A tryptophan on a helix of the VRR-NUC domain-containing protein from Ruminococcus bromii marks the site considered here, which also includes aliphatic side chains and a charged rim. The binder is a 114-residue nanobody. All structures and binding effects described are computed predictions, and none has been measured.

Target sequence: MNKLKTMKSSESVEQQKLFAWAEIARMIPEYKGIELMYHIPNEGKRSNYTGGKMKKEGMKNGVSDVCLPLARGIYHGFYIEMKYGKNKLTDEQLLFLKGVKKQGYATAVCYTAEEAIRKLKLYFQLKEYQEATNGN

Starting nanobody: DVQLQESGGGLVQAGGSLRLSCAASGSLSRFDYVGWWRQAPGKEREFVARISRSGSTYLADSVKGRFTISIDSAENTLALQMNRLKPEDTAVYYCFALLFAAYWGQGTQVTVSS

Structure prediction before any mutation:
């Protein structure tokens, strides 16, 4: 925990700060459900062999870094793309975010853990997701 | 950044009381939640109590009726009053503060002897 505060920041460090926050937040009743949030491994250290196998197993370029599969309000869940410094969203990342947004997911692009946490706070302030039993 | 420092831990016999304090280097009023969690050796972290910015309190079922959480705004300290202590309350107690980051102290040991 304290190591994260002294490390030079990067996309990975910001993502680690986000999940460190989540470990405390999951103990707070108002954030019940945050324990479902996970990192989608769509980039990392690869050999040619490992990278090829992952693609055959369905790894997809452009998939966002973080998913909260907790429905709230009108949203089925929340995809968050983490960025740092260079702030370039690839065409594949943009296409993925547009796709899941069209499927009823909340989406965000965040450059710091604080930014992601602010959006998660707003997400948890939404009403609990209601099934379509209201005669739509 | 905020720095949190717990105090008030110690050894106490079952049935006794302790009061924990948490001093903060910055105003506690700026956080959505401040509170306490605890961890006994080999066990997972356990939520104890939190107080919201509006003063609303929530305590874990295991301590409800025995523990009270409060903030002294003048002293900028968070307190946990622990009464009718049981051996199962033995743990390191951590205060925490939560807003757009999470902060916690280094912990204070509470040991309840039978």
């Amino acid at each position: 925990m304290n190591k994260l505060k002294t490390m030079k920041s990067s996309e990975s460090v910001e993502q680690q700060k986000l999940f460190a926050w989540a470990e405390i937040a999951r103990m707070i009743p108002e954030y019940k459900g945050i324990e479902l949030m996970y990192h989608i491994p769509n980039e990392g250290k690869r050999s040619n062999y490992t990278g090829g196998k992952m693609k055959k197993e369905g790894m997809k370029n452009g998939v966002s870094d973080v998913c909260l599969p907790l429905a709230r309000g009108i949203y089925h869940g929340f995809y968050i793309e983490m960025k740092y410094g260079k702030n370039k969203l690839t065409d594949e990342q943009l296409l993925f975010l547009k796709g899941v947004k069209k499927q009823g997911y909340a989406t965000a692009v965040c450059y710091t853990a604080e930014e992601a946490i602010r959006k998660l706070k707003l997400y948890f302030q939404l009403k609990e997701y209601q099934e379509a039993t209201n005669g739509n | 950044d905020v720095q949190l420092q717990e105090s008030g831990g110690g050894l106490v016999q079952a049935g006794g009381s302790l009061r924990l304090s948490c001093a903060a280097s910055g105003s506690l009023s700026r956080f959505d939640y401040v509170g306490w969690w605890r961890q006994a050796p080999g066990k997972e972290r356990e939520f104890v109590a939190r107080i919201s910015r509006s003063g609303s309190t929530y305590l874990a079922d295991s301590v409800k009726g025995r523990f009270t959480i409060s903030i002294d705004s003048a002293e900028n300290t968070l307190a946990l009053q622990m009464n009718r202590l049981k051996p199962e309350d033995t743990a390191v107690y951590y205060c925490f503060a939560l807003l757009f980051a999470a902060y916690w102290g280094q912990g204070t040991q509470v040991t309840v002897s039978s």

Numbering is sequential along each chain and follows no antibody scheme. Residues belong to the binder unless assigned to the target. In the starting design, which is the first lead, CDR3 covers target Trp21 and Ile24, while CDR1 and CDR2 supply salt bridges.

Changing arginine 50 to histidine and phenylalanine 100 to tryptophan seems to diminish predicted affinity sharply. In the lead, Arg50 of CDR2 pairs with target Glu30, and Phe100 of CDR3 lies against target Glu114, Ile117, Arg118 and Lys121. The variant cannot be placed reliably, perhaps because it loses a charge or enlarges a ring.

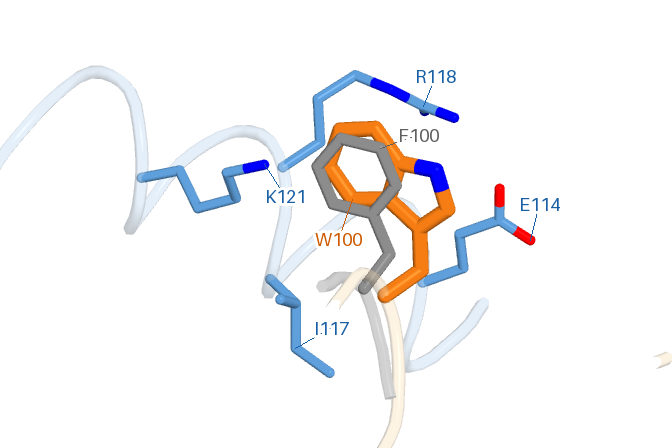
Phenylalanine 100 (gray) to tryptophan (orange), with target Glu114, Ile117, Arg118 and Lys121 in blue. Only one of the repeated predictions is pictured each time, with dashes for its possible hydrogen bonds; some don't hold up in repeat predictions, and the text doesn't count them.

The thing to know about tyrosine 58 to phenylalanine with alanine 101 to tyrosine is that the pair weakens the modelled interaction. Position 58 in CDR2 keeps its contact with target Pro29. Ala101 only grazes target Trp21 and Ile117, whereas Tyr101 reaches target Lys5. Packing lost elsewhere, on target Ile24, Ala25 and Met27, may explain the decline.

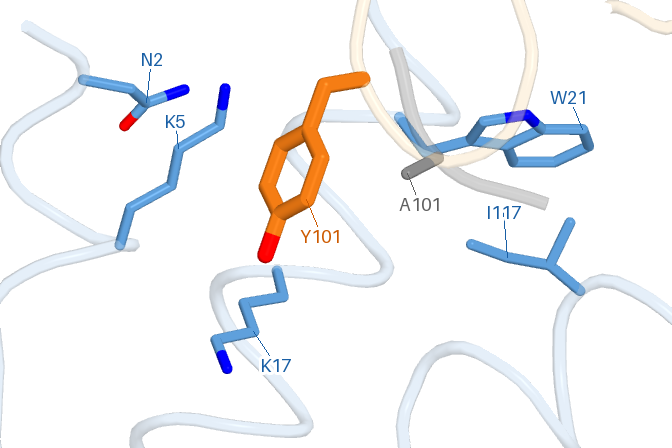
Alanine 101 to tyrosine, with target Lys5, Trp21 and Ile117.

If tyrosine 33 to arginine is tested with alanine 101 to tryptophan, the variant should come out far behind the current lead. Tyr33 of CDR1 rests on target Ile28 and Glu30. Arginine could in principle pair with that glutamate, but with the ring gone and position 101 enlarged, no credible complex emerges.

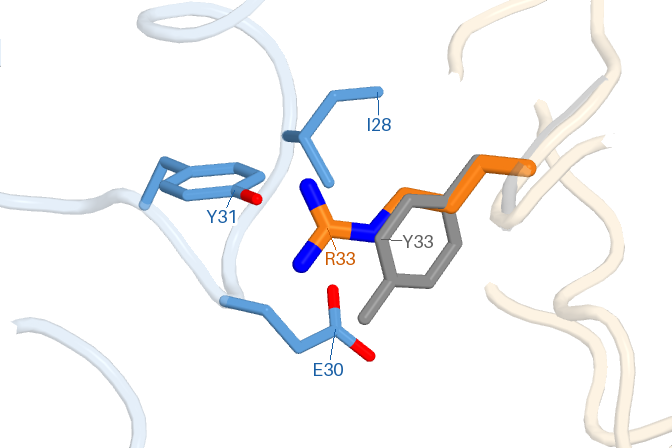
Tyrosine 33 to arginine, overlaid on the lead's pose beside target Ile28, Glu30 and Tyr31.

Together, tyrosine 33 to histidine, leucine 99 to phenylalanine and phenylalanine 100 to glycine seem to reduce computed affinity greatly. Leu99 hydrogen-bonds to target Trp21 through its backbone, which another side chain might preserve. Glycine, however, removes the ring covering target Ile117, one possible reason that the binding mode becomes uncertain.

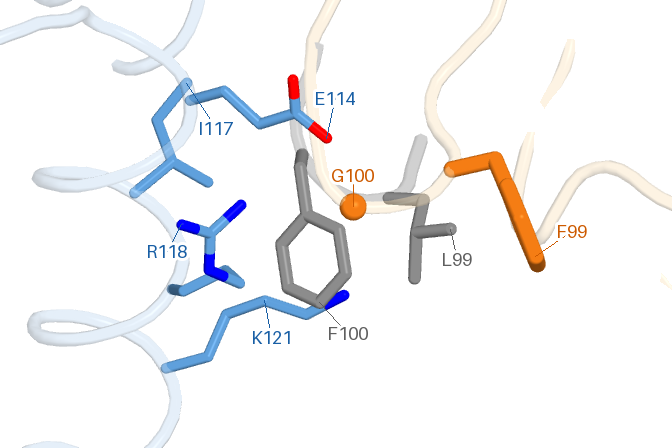
Phenylalanine 100 to glycine and leucine 99 to phenylalanine, with target Glu114, Ile117, Arg118 and Lys121.

The point about tyrosine 58 to lysine, leucine 98 to arginine and tyrosine 103 to threonine is that they severely weaken the predicted interaction. The tyrosines contact target Pro29 and Lys5, and Leu98 sits among target Trp21, Ile24, Ala25 and Tyr31. A charge in that hydrophobic patch is probably costly, although no dependable model shows this.

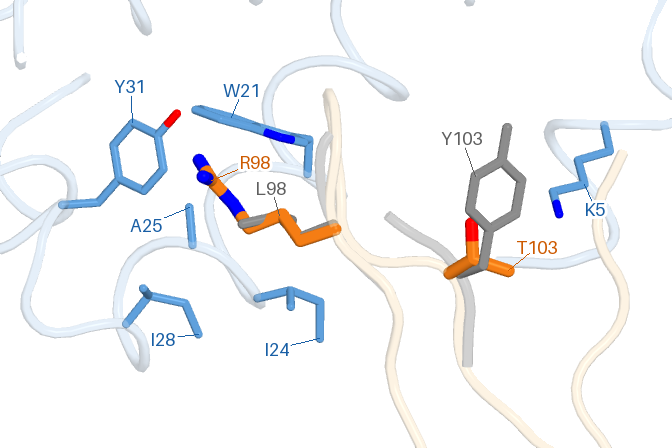
Leucine 98 to arginine and tyrosine 103 to threonine, overlaid on the lead's pose near target Lys5, Trp21 and Ile24.

If aspartate 32 to methionine and phenylalanine 96 to histidine are tested, they should trail the current lead by a wide margin. The first removes the charge that pairs with target Lys121, and the second puts a polar ring where Phe96 meets target Ile24 and Ile28. Either could account for the lack of a settled pose.

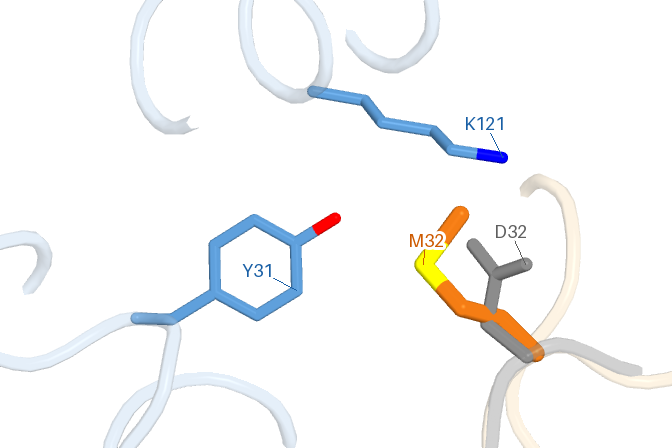
Aspartate 32 to methionine, overlaid on the lead's pose beside target Tyr31 and Lys121.

Phenylalanine 100 to glutamine with alanine 101 to tryptophan seems to lower expected affinity steeply. A polar amide replaces the ring on target Ile117, and a bulky indole replaces a methyl group near target Trp21. The complex is too uncertain to distinguish lost packing from crowding.

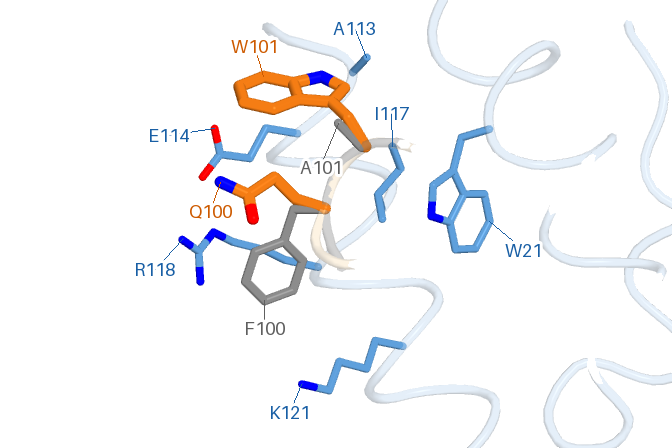
Phenylalanine 100 to glutamine and alanine 101 to tryptophan, overlaid on the lead's pose near target Trp21, Glu114 and Ile117.

The thing to know about leucine 99 to arginine with tyrosine 103 to phenylalanine is that the pair strengthens the predicted interaction. Arg99 keeps the backbone hydrogen bond to target Trp21, and framework Trp37 gains contact with target Ile24. Yet Arg99 approaches the like-charged target Lys121, and Phe103 releases target Lys5, so the contacts explain the gain poorly. Both substitutions are carried forward.

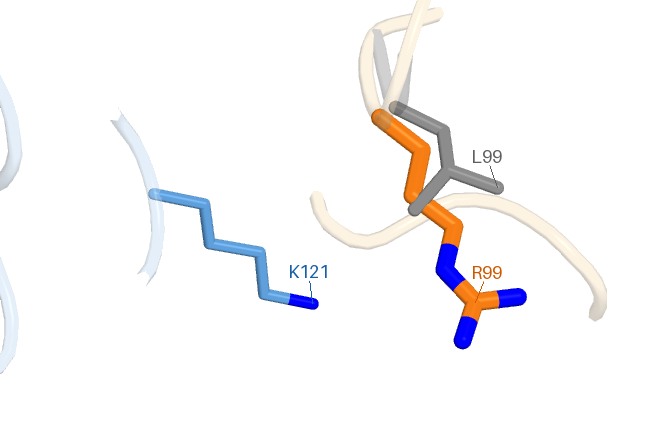
Leucine 99 to arginine, with target Lys121.

If phenylalanine 100 to isoleucine and phenylalanine 103 to aspartate are tested, they should fall far behind the current lead. Phe103 has no stable target contact to lose, whereas branched isoleucine may cover the helix around target Ile117 less well than a flat ring. No reliable placement is found, and the aspartate may also contribute.

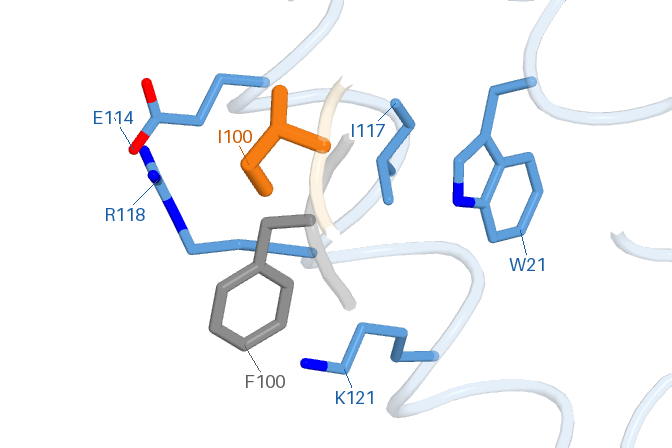
Phenylalanine 100 to isoleucine, with target Trp21, Glu114, Ile117 and Lys121.

Phenylalanine 100 to tyrosine with phenylalanine 103 to tryptophan seems to leave predicted affinity about the same. Tyr100 retains the ring's packing and hydrogen-bonds to target Lys121. Trp103 brushes target Lys5, which gains a salt bridge from binder Asp1. These polar bonds may do little more than replace bonds to water, and the lead is unchanged.

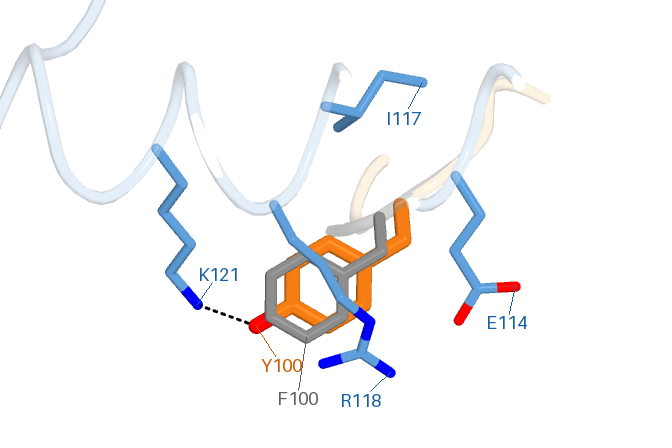
Phenylalanine 100 to tyrosine, with target Glu114, Ile117, Arg118 and Lys121.

What matters about aspartate 32 to tyrosine, leucine 98 to phenylalanine and phenylalanine 100 to tyrosine is that they greatly weaken the computed interaction. The binding geometry is unresolved. Since Tyr100 is tolerated in the preceding variant, suspicion falls on the lost charge opposite target Lys121 or the added bulk against target Trp21.

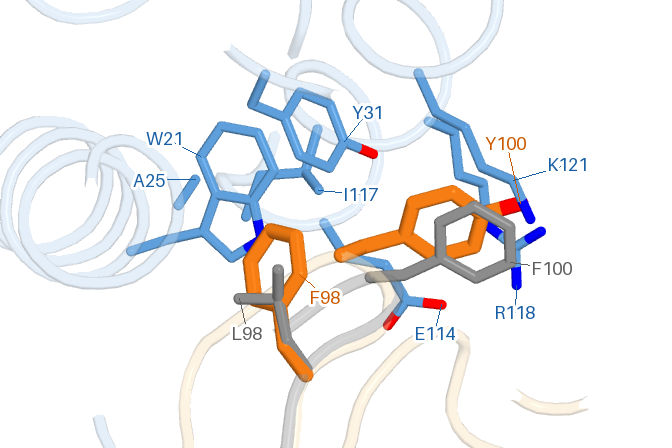
Phenylalanine 100 to tyrosine and leucine 98 to phenylalanine, overlaid on the lead's pose near target Trp21, Tyr31 and Ile117.

If leucine 28 to isoleucine, alanine 102 to proline and phenylalanine 103 to tyrosine are tested, they should come out behind the current lead. Binder position 28 stays off the interface, Pro102 trades target Trp21 for target Ala20, and Tyr103 regains target Lys5. Arg50 loses its hold on target Ile28 and Glu30, which new hydrogen bonds from Tyr33 and Arg99 apparently do not offset.

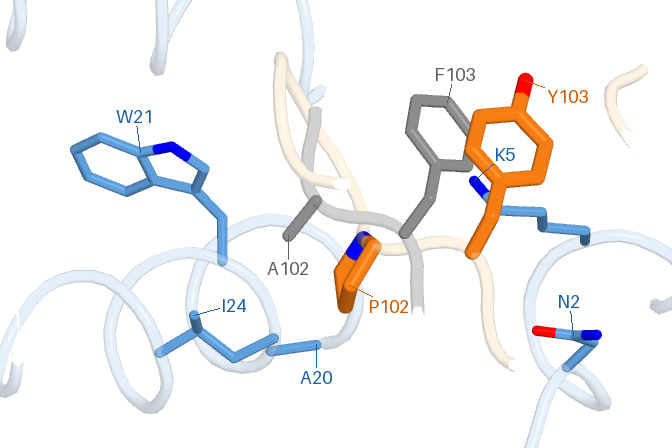
Alanine 102 to proline and phenylalanine 103 to tyrosine, with target Lys5, Ala20, Trp21 and Ile24.

Tyrosine 33 to valine with leucine 98 to phenylalanine seems to diminish modelled affinity markedly. Phe98 still occupies the hydrophobic patch, but Val33 gives up target Ile28 and Glu30, probably because it is too short. Trp37, Arg50 and Phe100 also lose packing, suggesting a wider loosening.

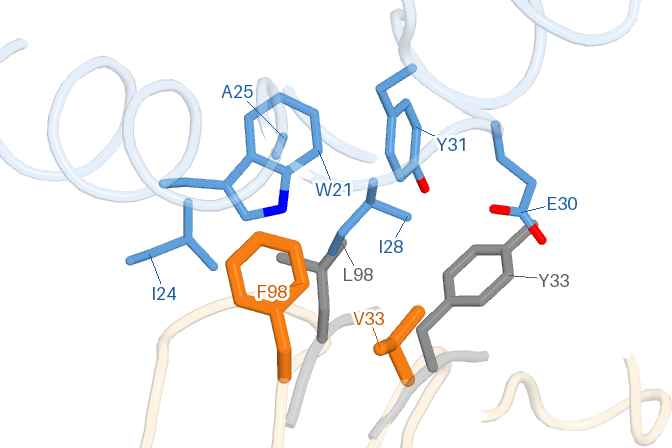
Leucine 98 to phenylalanine and tyrosine 33 to valine, with target Trp21, Ile28 and Glu30.

The thing to know about tyrosine 33 to phenylalanine with phenylalanine 96 to arginine is that the predicted interaction becomes far weaker. Position 33 loses only a hydroxyl, while position 96 acquires a charge facing target Ile24 and Ile28. The latter is the likelier cause, though no trustworthy pose confirms it.

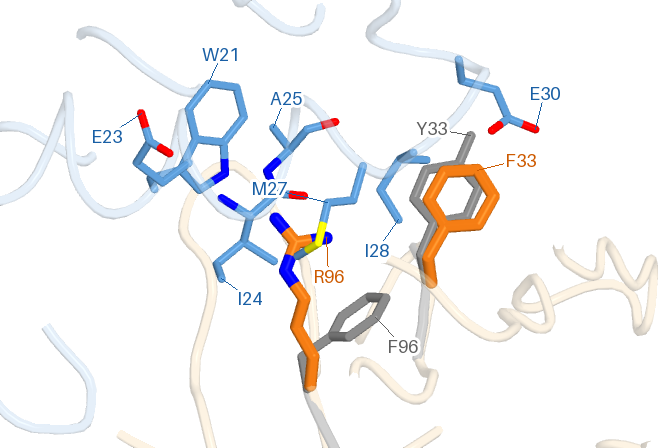
Tyrosine 33 to phenylalanine and phenylalanine 96 to arginine, overlaid on the lead's pose near target Ile24, Met27, Ile28 and Glu30.

Leucine 98 to isoleucine with phenylalanine 100 to tyrosine seems to enhance predicted affinity. Ile98 keeps target Trp21, Ile24 and Ala25 and exchanges target Tyr31 for target Ile28, which Arg50 no longer touches. Tyr100 packs as its predecessor does. Isoleucine may fit the patch better, but its effect is not isolated. Both substitutions enter the current lead.

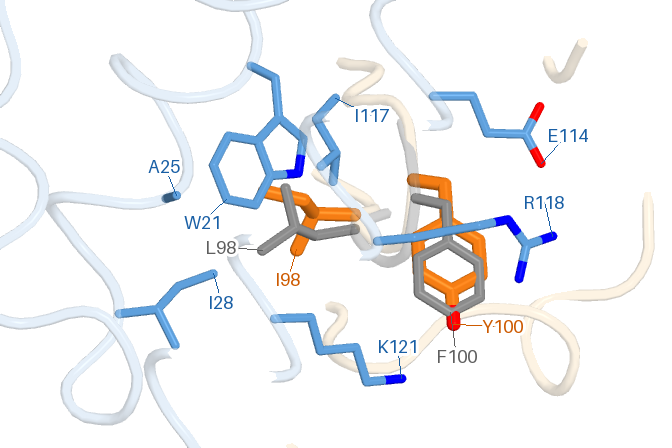
Phenylalanine 100 to tyrosine and leucine 98 to isoleucine, with target Trp21, Ile28 and Ile117.

If isoleucine 98 to arginine, tyrosine 100 to tryptophan and phenylalanine 103 to tyrosine are tested, they should rank far below the current lead. No convincing complex forms in the model. As before, a charge aimed at target Trp21 and Ile24, or a larger ring against target Ile117, may be responsible.

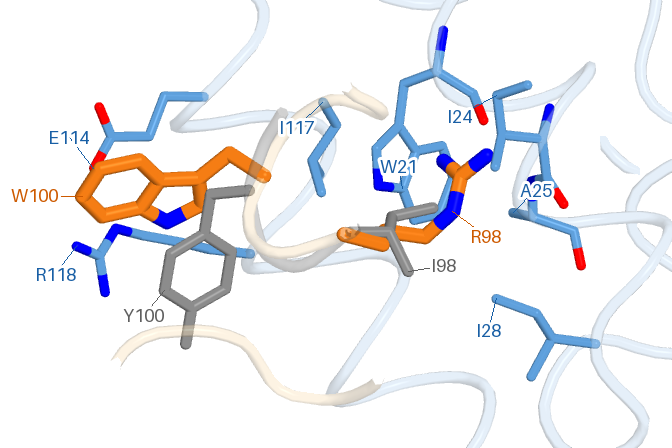
Tyrosine 100 to tryptophan and isoleucine 98 to arginine, overlaid on the lead's pose near target Trp21, Ile24 and Ile117.

The point about aspartate 32 to isoleucine with phenylalanine 103 to glycine is that the pair drastically weakens the expected interaction. The nanobody again has no clear placement once the carboxylate opposite target Lys121 is removed. Phe103 makes no lasting target contact, but glycine there could also loosen CDR3.

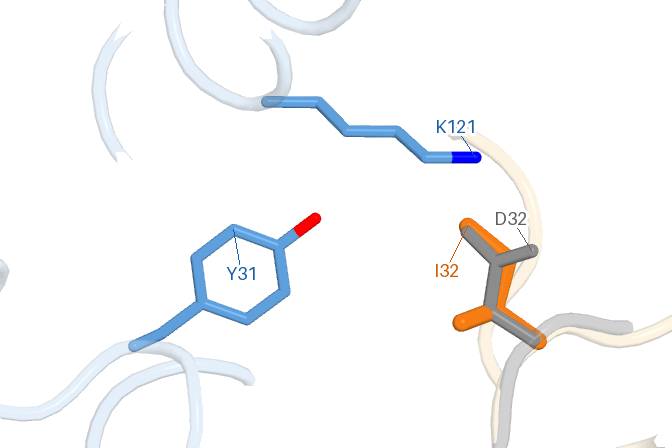
Aspartate 32 to isoleucine, overlaid on the lead's pose beside target Tyr31 and Lys121.

If tyrosine 33 to tryptophan, tyrosine 58 to arginine and isoleucine 98 to glycine are tested, they should come out ahead of the current lead. Trp33 spreads across target Trp21, Ile24, Ala25, Ile28 and Tyr31, taking over the patch held by Ile98. Gly98 only skims target Ile24 and plausibly makes room for the indole. Arg58 lightly touches target Pro29 and Glu30, in place of the tyrosine's packing on that proline. The nanobody shifts, and Asp32 gains a hydrogen bond to target Trp21. All three substitutions are kept, and none can be credited alone.

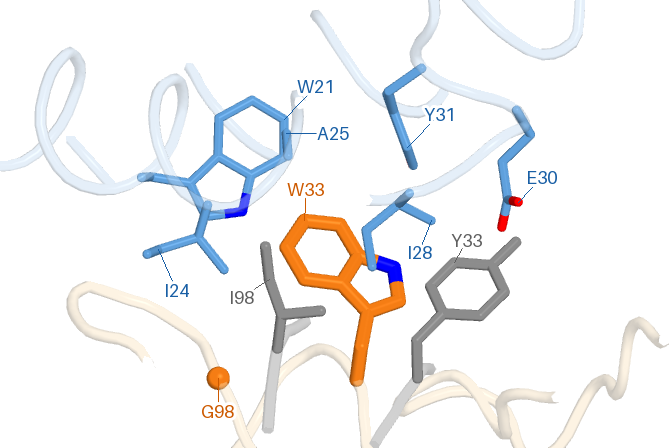
Tyrosine 33 to tryptophan and isoleucine 98 to glycine, with target Trp21, Ile24, Ala25, Ile28 and Tyr31.

This variant is the best overall, with a confidently modelled interface and far better predicted binding than the starting design. It carries Trp33, Arg58, Gly98, Arg99, Tyr100 and Phe103.

Final nanobody: DVQLQESGGGLVQAGGSLRLSCAASGSLSRFDWVGWWRQAPGKEREFVARISRSGSTRLADSVKGRFTISIDSAENTLALQMNRLKPEDTAVYYCFAGRYAAFWGQGTQVTVSS

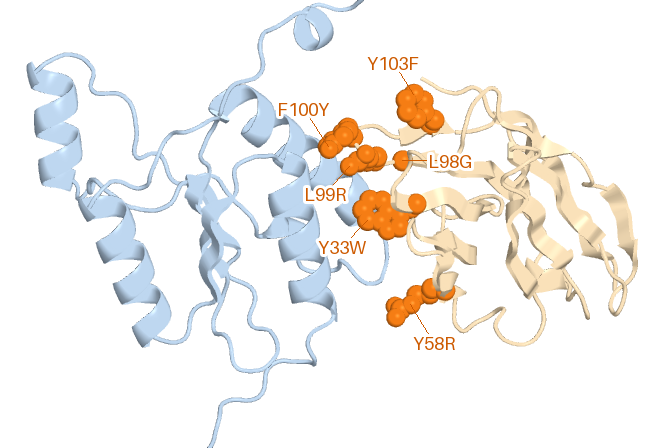
The final complex, with the target in pale blue, the binder in pale orange and side chains that differ from the start as orange spheres.

The predictions favor a binder that covers target Trp21, Ile24, Ala25, Ile28 and Tyr31 with nonpolar surface. An aliphatic residue at position 98 beside Tyr33 can do this, and the best design uses Trp33 beside Gly98, so the two positions are best chosen together. The aromatic Trp37, Phe96 and Trp104 extend the coverage to target Met27, and Phe47 to target Pro29. Position 100 favors phenylalanine or tyrosine, with the final Tyr100 lying on target Lys17, Trp21 and Ile117. Complementary charges line the rim, where Asp32 pairs with target Lys121, Arg50 with target Glu30 and, in the final pose, Arg99 with target Glu114.

The predictions disfavor variants that replace Asp32 or Arg50, put arginine at position 33, 96 or 98, shrink position 33, or add a large ring at position 101. Each of these cautions is an inference from substitutions made in combination.